The target is an FHA (forkhead-associated) domain-containing protein from Eubacteriales, and the sequence used may represent a single domain of it. Its binding site lies mostly on β-strands, with contributions from loops. The binder is a 91-residue miniprotein that meets it with two helices.

Target sequence: MTYVNNTHTMRVTRSLAMSSELSGAMICVRGAAVGKMIMLPSDKRMIVGRDSSVCNYAVSGLKVSRKHLEITYIGAMNKYRVVDYSSNGTFIGNHERLKKNYEYYLEPRTELKLGNSENIYKLK

Starting binder sequence: QQQQLEQQYFRLGRRSIALVLKVKALIRKKMVYEMKAQAGKATAADQRRNQRYAARWFKYDRRLDRVLRQLARVDRQLEQVQRQQQQQQQQ

Predicted starting complex, target first:
């Protein structure tokens, strides 16, 4: 049995996860909406926040801004473009705060905290 | 010891693929539910099924996270062995 590096196995696992490239998704893993899945069509900007009149998906919570972030699934890259617009922040990883108004390209399985730990979504 | 690490890497790799397929199947079922719910056509039975799908998704997703961390650890161990072999050959 020959050595197969981590990049090859991860590439195969990632490819299987992406057999449906028409849509990404995010799933609520903590908060009032636990278990809810939000579809993120490829290349469509989705606005997320408390104000349903300006957002494609409304999230409740005192720490969530009216227009909190935008997220776009980039099917060709298998990544999510995220821009934070919030007052209380969008956090990834080990509480790393995204710089407001900057574009980030996030990997599948990244967890996003909207303002605090009351609203956490995991990218598909 | 390199052979043992390689065998572990292959085993974890196969397990990760199986878990990805289970996670994807559950995501597809949840997408069907969400479309029904948005159209106002989700029944109480649909909602109960989706709650079960969510519970299963959490189970398999956590397991997949664990397997991926184990793969990363084994990969680092294989890199360390390879560097040690290169250093010994150069001395």
């Amino acid at each position: 049995m020959t050595y197969v590096n981590n990049t090859h196995t991860m590439r195969v696992t990632r490819s299987l996860a992406m057999s449906s490239e028409l849509s990404g998704a995010m799933i609520c893993v903590r908060g009032a909406a636990v278990g809810k899945m939000i579809m993120l069509p490829s290349d469509k900007r989705m606005i997320v926040g408390r104000d349903s009149s300006v957002c494609n998906y409304a999230v409740s919570g005192l720490k969530v801004s009216r227009k909190h972030l935008e997220i776009t699934y980039i099917g060709a890259m298998n990544k999510y473009r995220v821009v934070d617009y919030s007052s209380n922040g969008t956090f990834i990883g080990n509480h790393e705060r995204l710089k407001k108004n900057y574009e980030y390209y996030l990997e599948p399985r990244t967890e996003l905290k909207l303002g605090n730990s009351e609203n956490i979504y995991k990218l598909k | 010891q390199q052979q043992q690490l390689e065998q572990q890497y292959f085993r974890l790799g196969r397990r990760s693929i199986a878990l990805v397929l289970k996670v994807k199947a559950l995501i597809r079922k949840k997408m069907v539910y969400e479309m029904k719910a948005q159209a106002g056509k989700a029944t109480a039975a649909d909602q109960r099924r989706n709650q079960r799908y969510a519970a299963r998704w959490f189970k398999y997703d956590r397991r997949l996270d664990r397997v991926l961390r184990q793969l990363a650890r084994v990969d680092r161990q294989l890199e360390q062995v390879q560097r040690q072999q290169q250093q010994q050959q150069q001395q």

No structure or effect described here has been tested experimentally; all are model-based predictions. Each variant is made from, and compared with, the baseline, meaning the best design up to that point.

The first variant is D61T. Binder Asp61, in helix 2, forms salt bridges with target Arg109 and Lys122. Relative to the baseline, D61T is predicted to weaken the association greatly. No reliable complex emerges, probably because the short, branched threonine cannot engage these basic side chains as aspartate does.

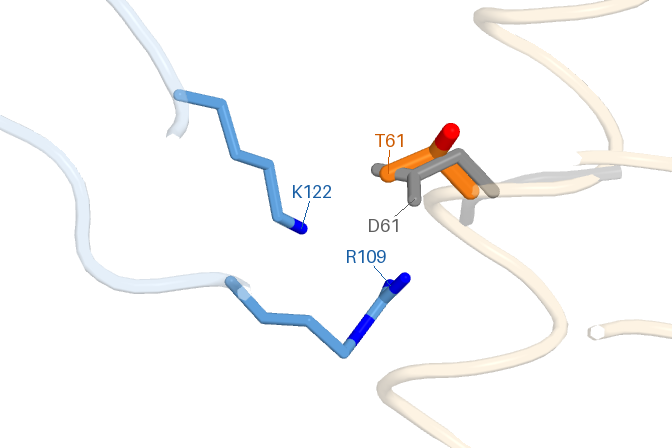
D61T on the baseline pose near target Arg109 and Lys122, with the old side chain gray, the new one orange and target residues blue. Only one of the repeated predictions is pictured each time, with dashes for its possible hydrogen bonds; the text goes by what most predictions agree on, which may be fewer bonds.

In E34A/L64P, the replaced Glu34 (helix 1) forms a salt bridge with target Lys36 and hydrogen-bonds to the backbone of Met37, while Leu64 (helix 2) rests against target Arg109. The pair sharply reduces predicted affinity, and the model cannot place the binder with confidence. Alanine gives up the polar contacts and proline tends to break helices, so either could be responsible.

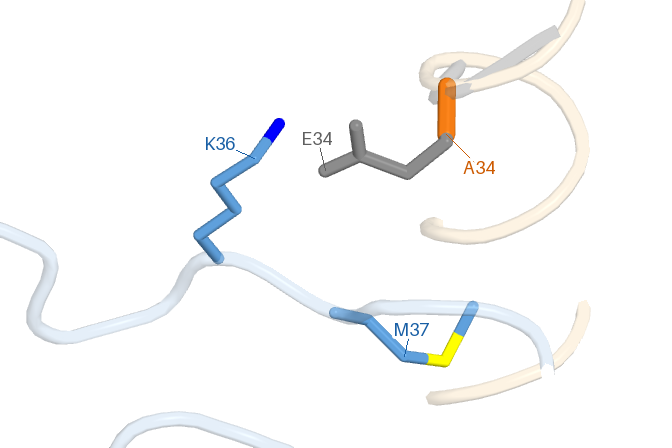
E34A on the baseline pose, with target Lys36 and Met37.

E6Q/D61S alters Glu6, which lies against target Tyr3 from helix 1, and Asp61, the partner of target Arg109 and Lys122. If both are introduced, the forecast for binding is severe impairment. The binding mode becomes uncertain. Given the threonine result, serine at 61 is the likelier cause, although it is not isolated.

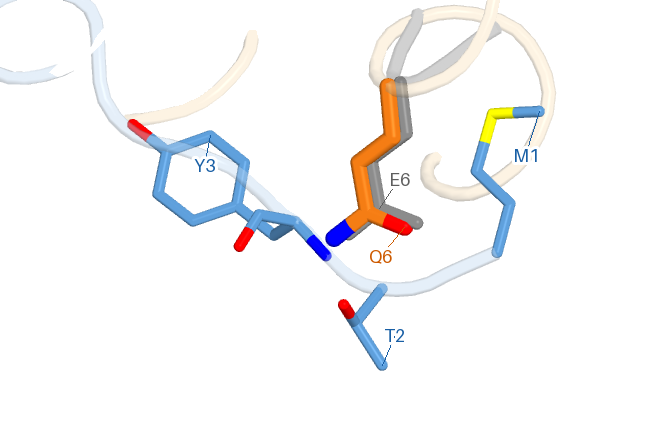
E6Q on the baseline pose, with target Met1, Thr2 and Tyr3.

E34K reverses the charge of the binder residue paired with target Lys36. The modelled association is much weaker than the baseline's, with no dependable pose. A salt bridge probably gives way to repulsion between lysines.

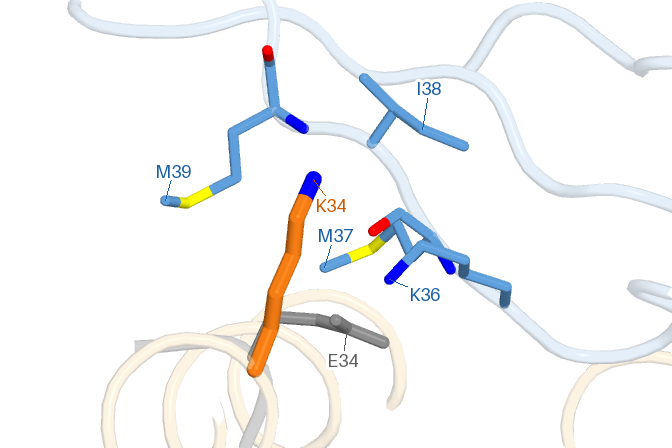
E34K on the baseline pose, with target Lys36, Met37, Ile38 and Met39.

K30M replaces a helix 1 lysine that hydrogen-bonds to the backbone of target Gly35 and leans on Met37. The substitution enhances predicted affinity. Met30 gives up the hydrogen bond but still contacts target Met37; elsewhere, binder Asp65 now sits near the like-charged target Glu111. An uncharged side chain plausibly suits this hydrophobic patch, sparing the cost of partly burying a charge. K30M enters the baseline.

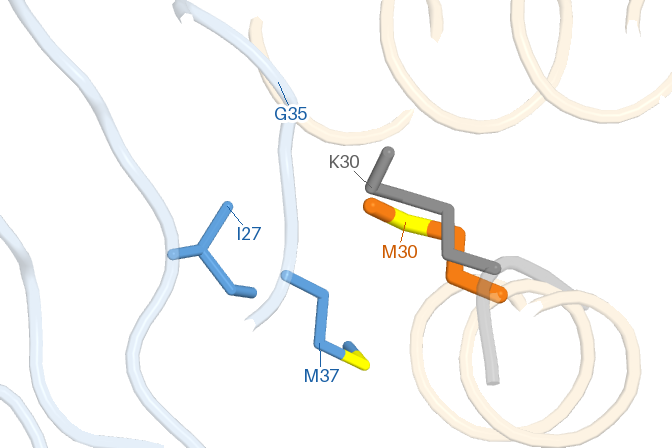
K30M with target Ile27, Gly35 and Met37.

E79A changes a helix 2 glutamate with no persistent target contact. The computed verdict for binding is essentially no change, and it is not retained. Ala79 is equally detached. Binder Leu71 gains contact with target Met10 while binder Met35 loses target Met39, without evident net effect.

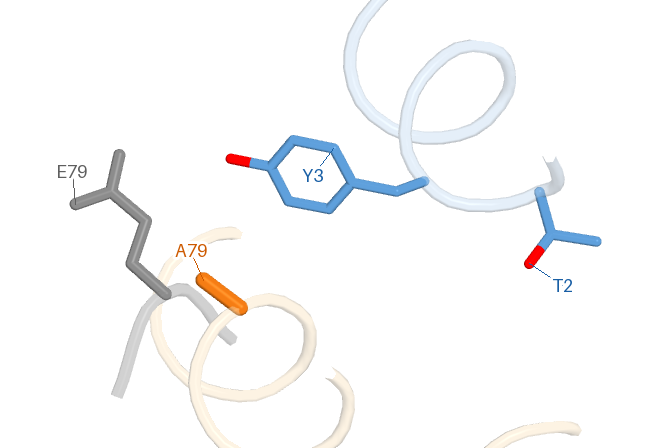
E79A with target Thr2 and Tyr3.

I17A shortens a helix 1 residue that only grazes target Val12, Thr13 and Leu16. Relative to the baseline, it is not expected to alter the association appreciably, and it is set aside. Ala17 makes no lasting contact, the pose shifts, and binder Phe58 meets target Gly35. The isoleucine appears dispensable.

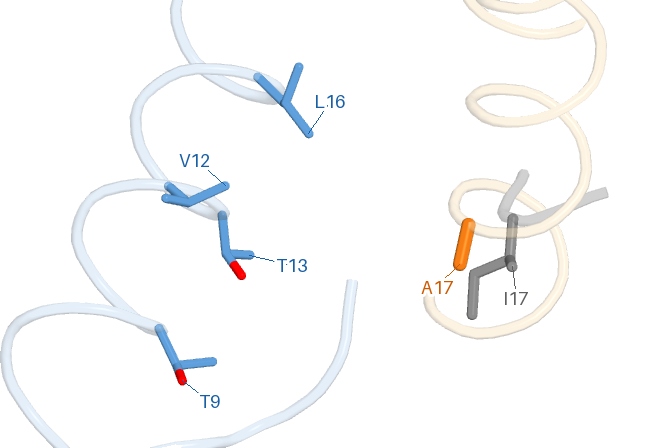
I17A with target Thr9, Val12, Thr13 and Leu16.

L68S replaces a helix 2 leucine in marginal contact with target Thr13 and Arg109. The substitution is roughly neutral for predicted affinity and is not kept. Ser68 loses those contacts, which were presumably too slight to matter, and binder Met35 again leaves target Met39.

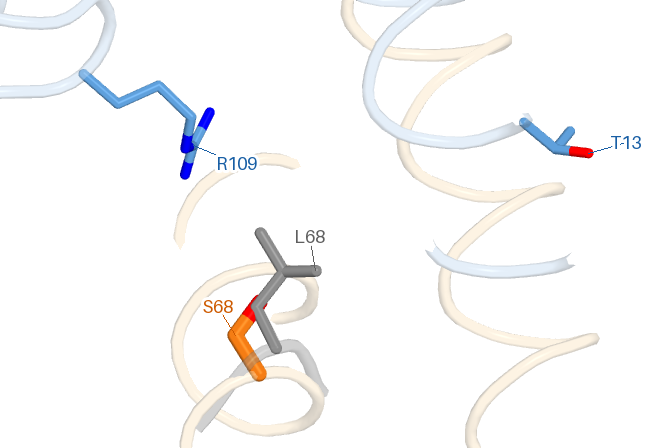
L68S with target Thr13 and Arg109.

I27T/E34M changes two helix 1 residues: Ile27, which lies against target Lys124, and Glu34, which pairs with target Lys36 and touches Met39. With both introduced, binding is predicted to suffer badly, and no credible complex is obtained. Reduced hydrophobic packing at 27 or loss of the polar group at 34 could explain this.

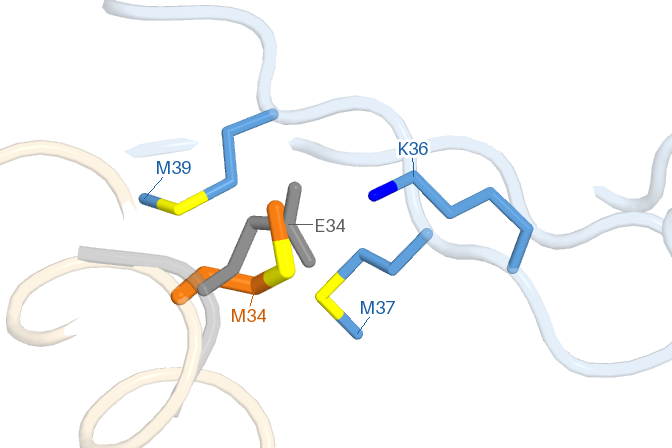
E34M on the baseline pose, with target Lys36, Met37 and Met39.

I17M revisits the isoleucine that brushes target Val12, Thr13 and Leu16. The modelled association stays about level with the baseline, which stands. The pose shifts, Met17 just reaches target His8, and binder Met35 loses target Met39. Position 17 again seems peripheral.

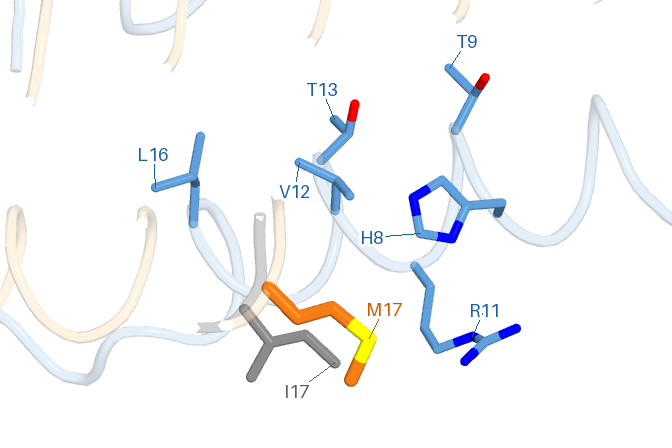
I17M with target His8, Val12, Thr13 and Leu16.

E6D shortens Glu6, which has no stable target contact in the current baseline. The substitution has little effect on predicted affinity and is not adopted. Asp6 hydrogen-bonds to target Asn6, and binder Leu71 touches target Met10. An exposed hydrogen bond may gain little over bonding to water.

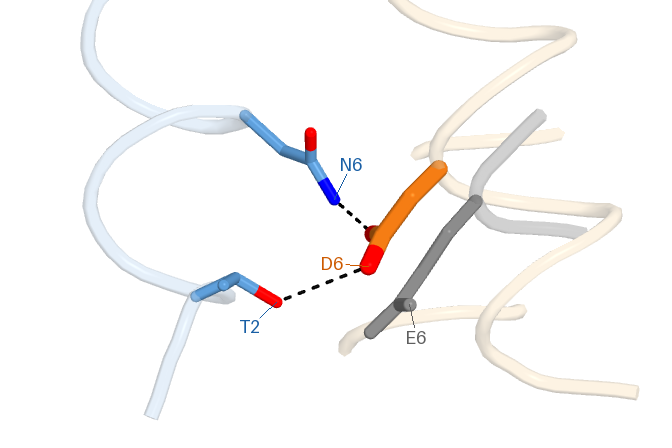
E6D with target Thr2 and Asn6.

W57Y/F58L replaces adjacent aromatics in helix 2: Trp57 covers target Ile27 and Val29, and Phe58 contacts Val29. If the pair is introduced, the computed verdict is improved binding. Tyr57 keeps the tryptophan's partners, and Leu58 reaches target Val34 as well as Val29, although binder Glu34 loses its salt bridge to target Lys36. The smaller side chains may fit this aliphatic surface better, but neither can be credited alone. Both join K30M in the baseline.

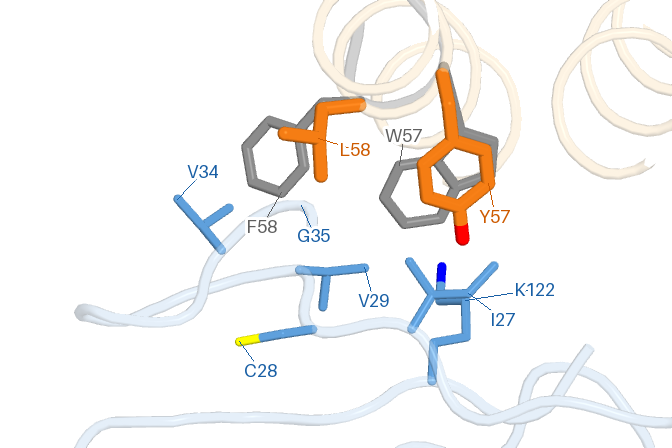
W57Y/F58L with target Ile27, Val29, Val34 and Lys122.

E34N replaces a glutamate that now rests against target Met37 and Met39. Relative to the baseline, the predicted association is about the same, and Glu34 stays. Asn34 keeps both contacts. With the salt bridge already absent, a neutral polar residue apparently suffices.

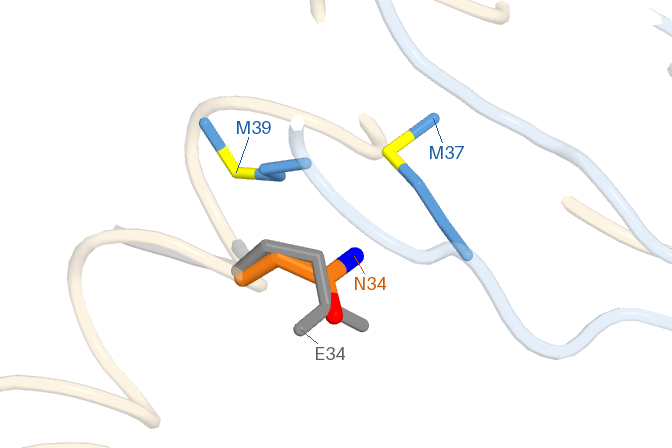
E34N with target Met37 and Met39.

M31G/D61L removes the helix 1 methionine lodged among target Ser23, Met37, Met39 and Lys124, along with the aspartate that bridges target Arg109 and Lys122. The combination greatly reduces predicted affinity and leaves the binder's placement unresolved. Glycine offers no side chain for packing and leucine no hydrogen-bond acceptor, so either could be at fault.

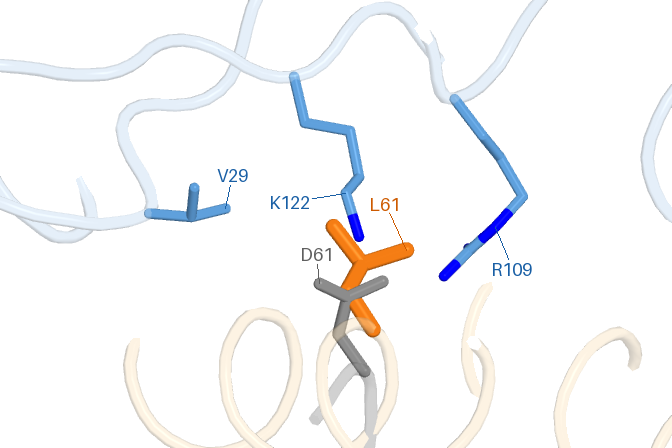
D61L on the baseline pose, with target Val29, Arg109 and Lys122.

K24V/L68Y alters Lys24 in helix 1, currently without a regular target partner, and Leu68, which skims target Arg109. With both introduced, no real change in binding is expected, and neither is kept. Val24 remains free, while Tyr68 settles against Arg109. As with serine, size at 68 seems to matter little.

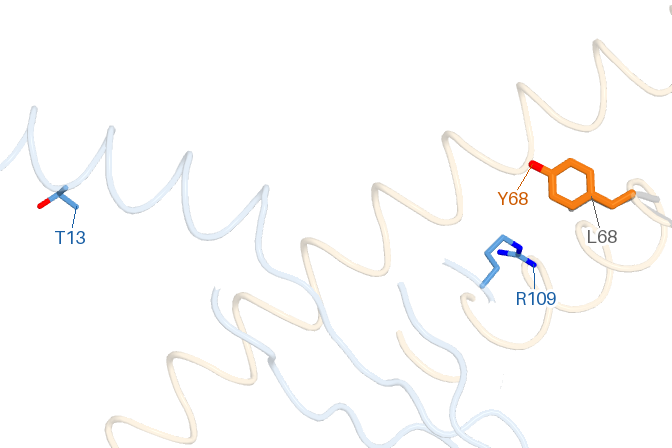
L68Y with target Thr13 and Arg109.

D61N/E79K changes the aspartate paired with target Arg109 and Lys122, and the non-contacting Glu79. The pair is predicted to leave the association much as it is, so the baseline stands. Asn61 hydrogen-bonds to both basic residues, and Lys79 has no steady partner. Asparagine preserves aspartate's shape and an accepting oxygen, unlike threonine, serine or leucine, suggesting that hydrogen-bond geometry matters more here than charge.

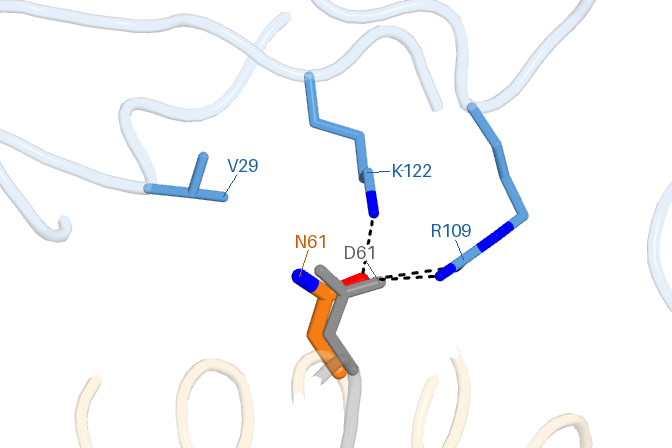
D61N with target Val29, Arg109 and Lys122.

I17V/Q82V replaces Ile17 and the helix 2 residue Gln82, neither of which now contacts the target consistently. The substitutions are about neutral for modelled affinity and are not retained. Val17 meets target Leu16, Val82 stays clear, and binder Ala54 loses target Gly35. These small exchanges apparently amount to little.

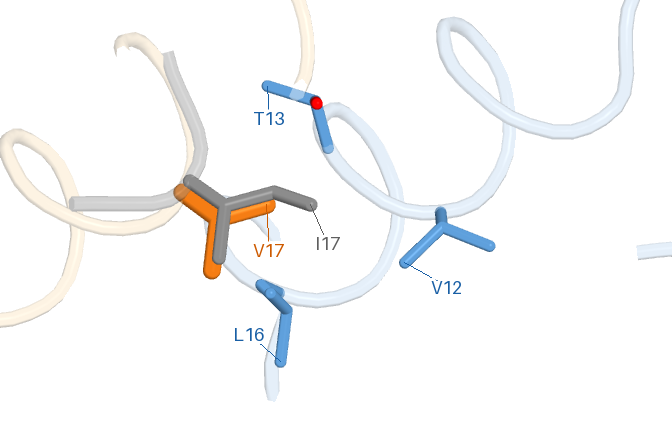
I17V with target Val12, Thr13 and Leu16.

F10E places an acid at a helix 1 position with no persistent target contact. The predicted verdict for binding is little change, and it is not adopted. Glu10 grazes target Asn6, and binder Lys24 gains a salt bridge with target Glu21, both perhaps too exposed to contribute much.

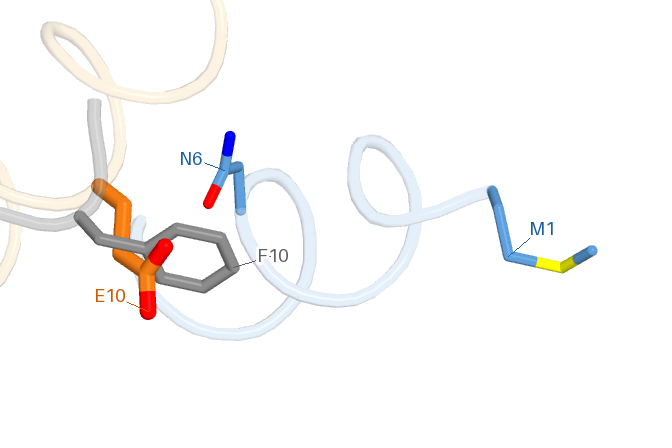
F10E with target Met1 and Asn6.

The best design overall is K30M/W57Y/F58L. It is predicted to bind far better than the starting design, and its interface is modelled with confidence.

Final binder sequence: QQQQLEQQYFRLGRRSIALVLKVKALIRKMMVYEMKAQAGKATAADQRRNQRYAARYLKYDRRLDRVLRQLARVDRQLEQVQRQQQQQQQQ

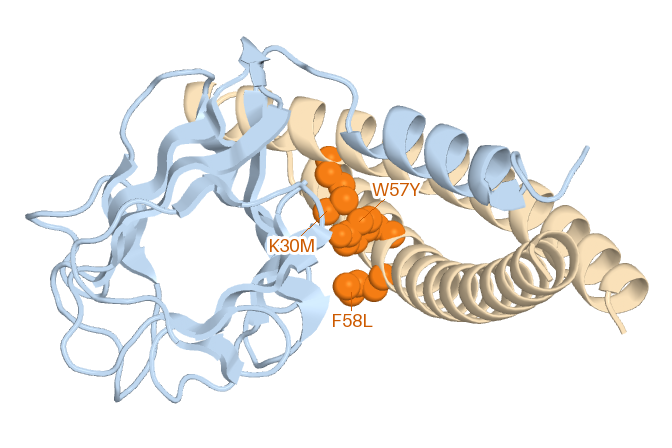
The final complex, with the target pale blue, the binder pale orange and side chains that differ from the start as orange spheres.

The predictions favor a binder that covers the target's hydrophobic strand surface and satisfies the basic residues beside it. On helix 1, binder Ile27, Met30, Met31 and Met35 supply nonpolar packing across target Ile27, Met37, Met39 and Lys124, with methionine preferred to lysine at 30. On helix 2, Tyr57 and Leu58 together suit target Ile27, Val29 and Val34 better than tryptophan and phenylalanine. Position 61 calls for aspartate or asparagine facing target Arg109 and Lys122, supported by binder Leu64 and Asp65. Position 34 accepts glutamate or, in the final background, asparagine.

The predictions disfavor lysine at binder position 34 and threonine at 61. Serine or leucine at 61, alanine or methionine at 34, threonine at 27, glycine at 31 and proline at 64 also warrant caution, though each was tried only alongside another substitution. Binder positions 6, 10, 17, 24, 68, 79 and 82 tolerate some change, but added contacts at this periphery bring no clear predicted gain.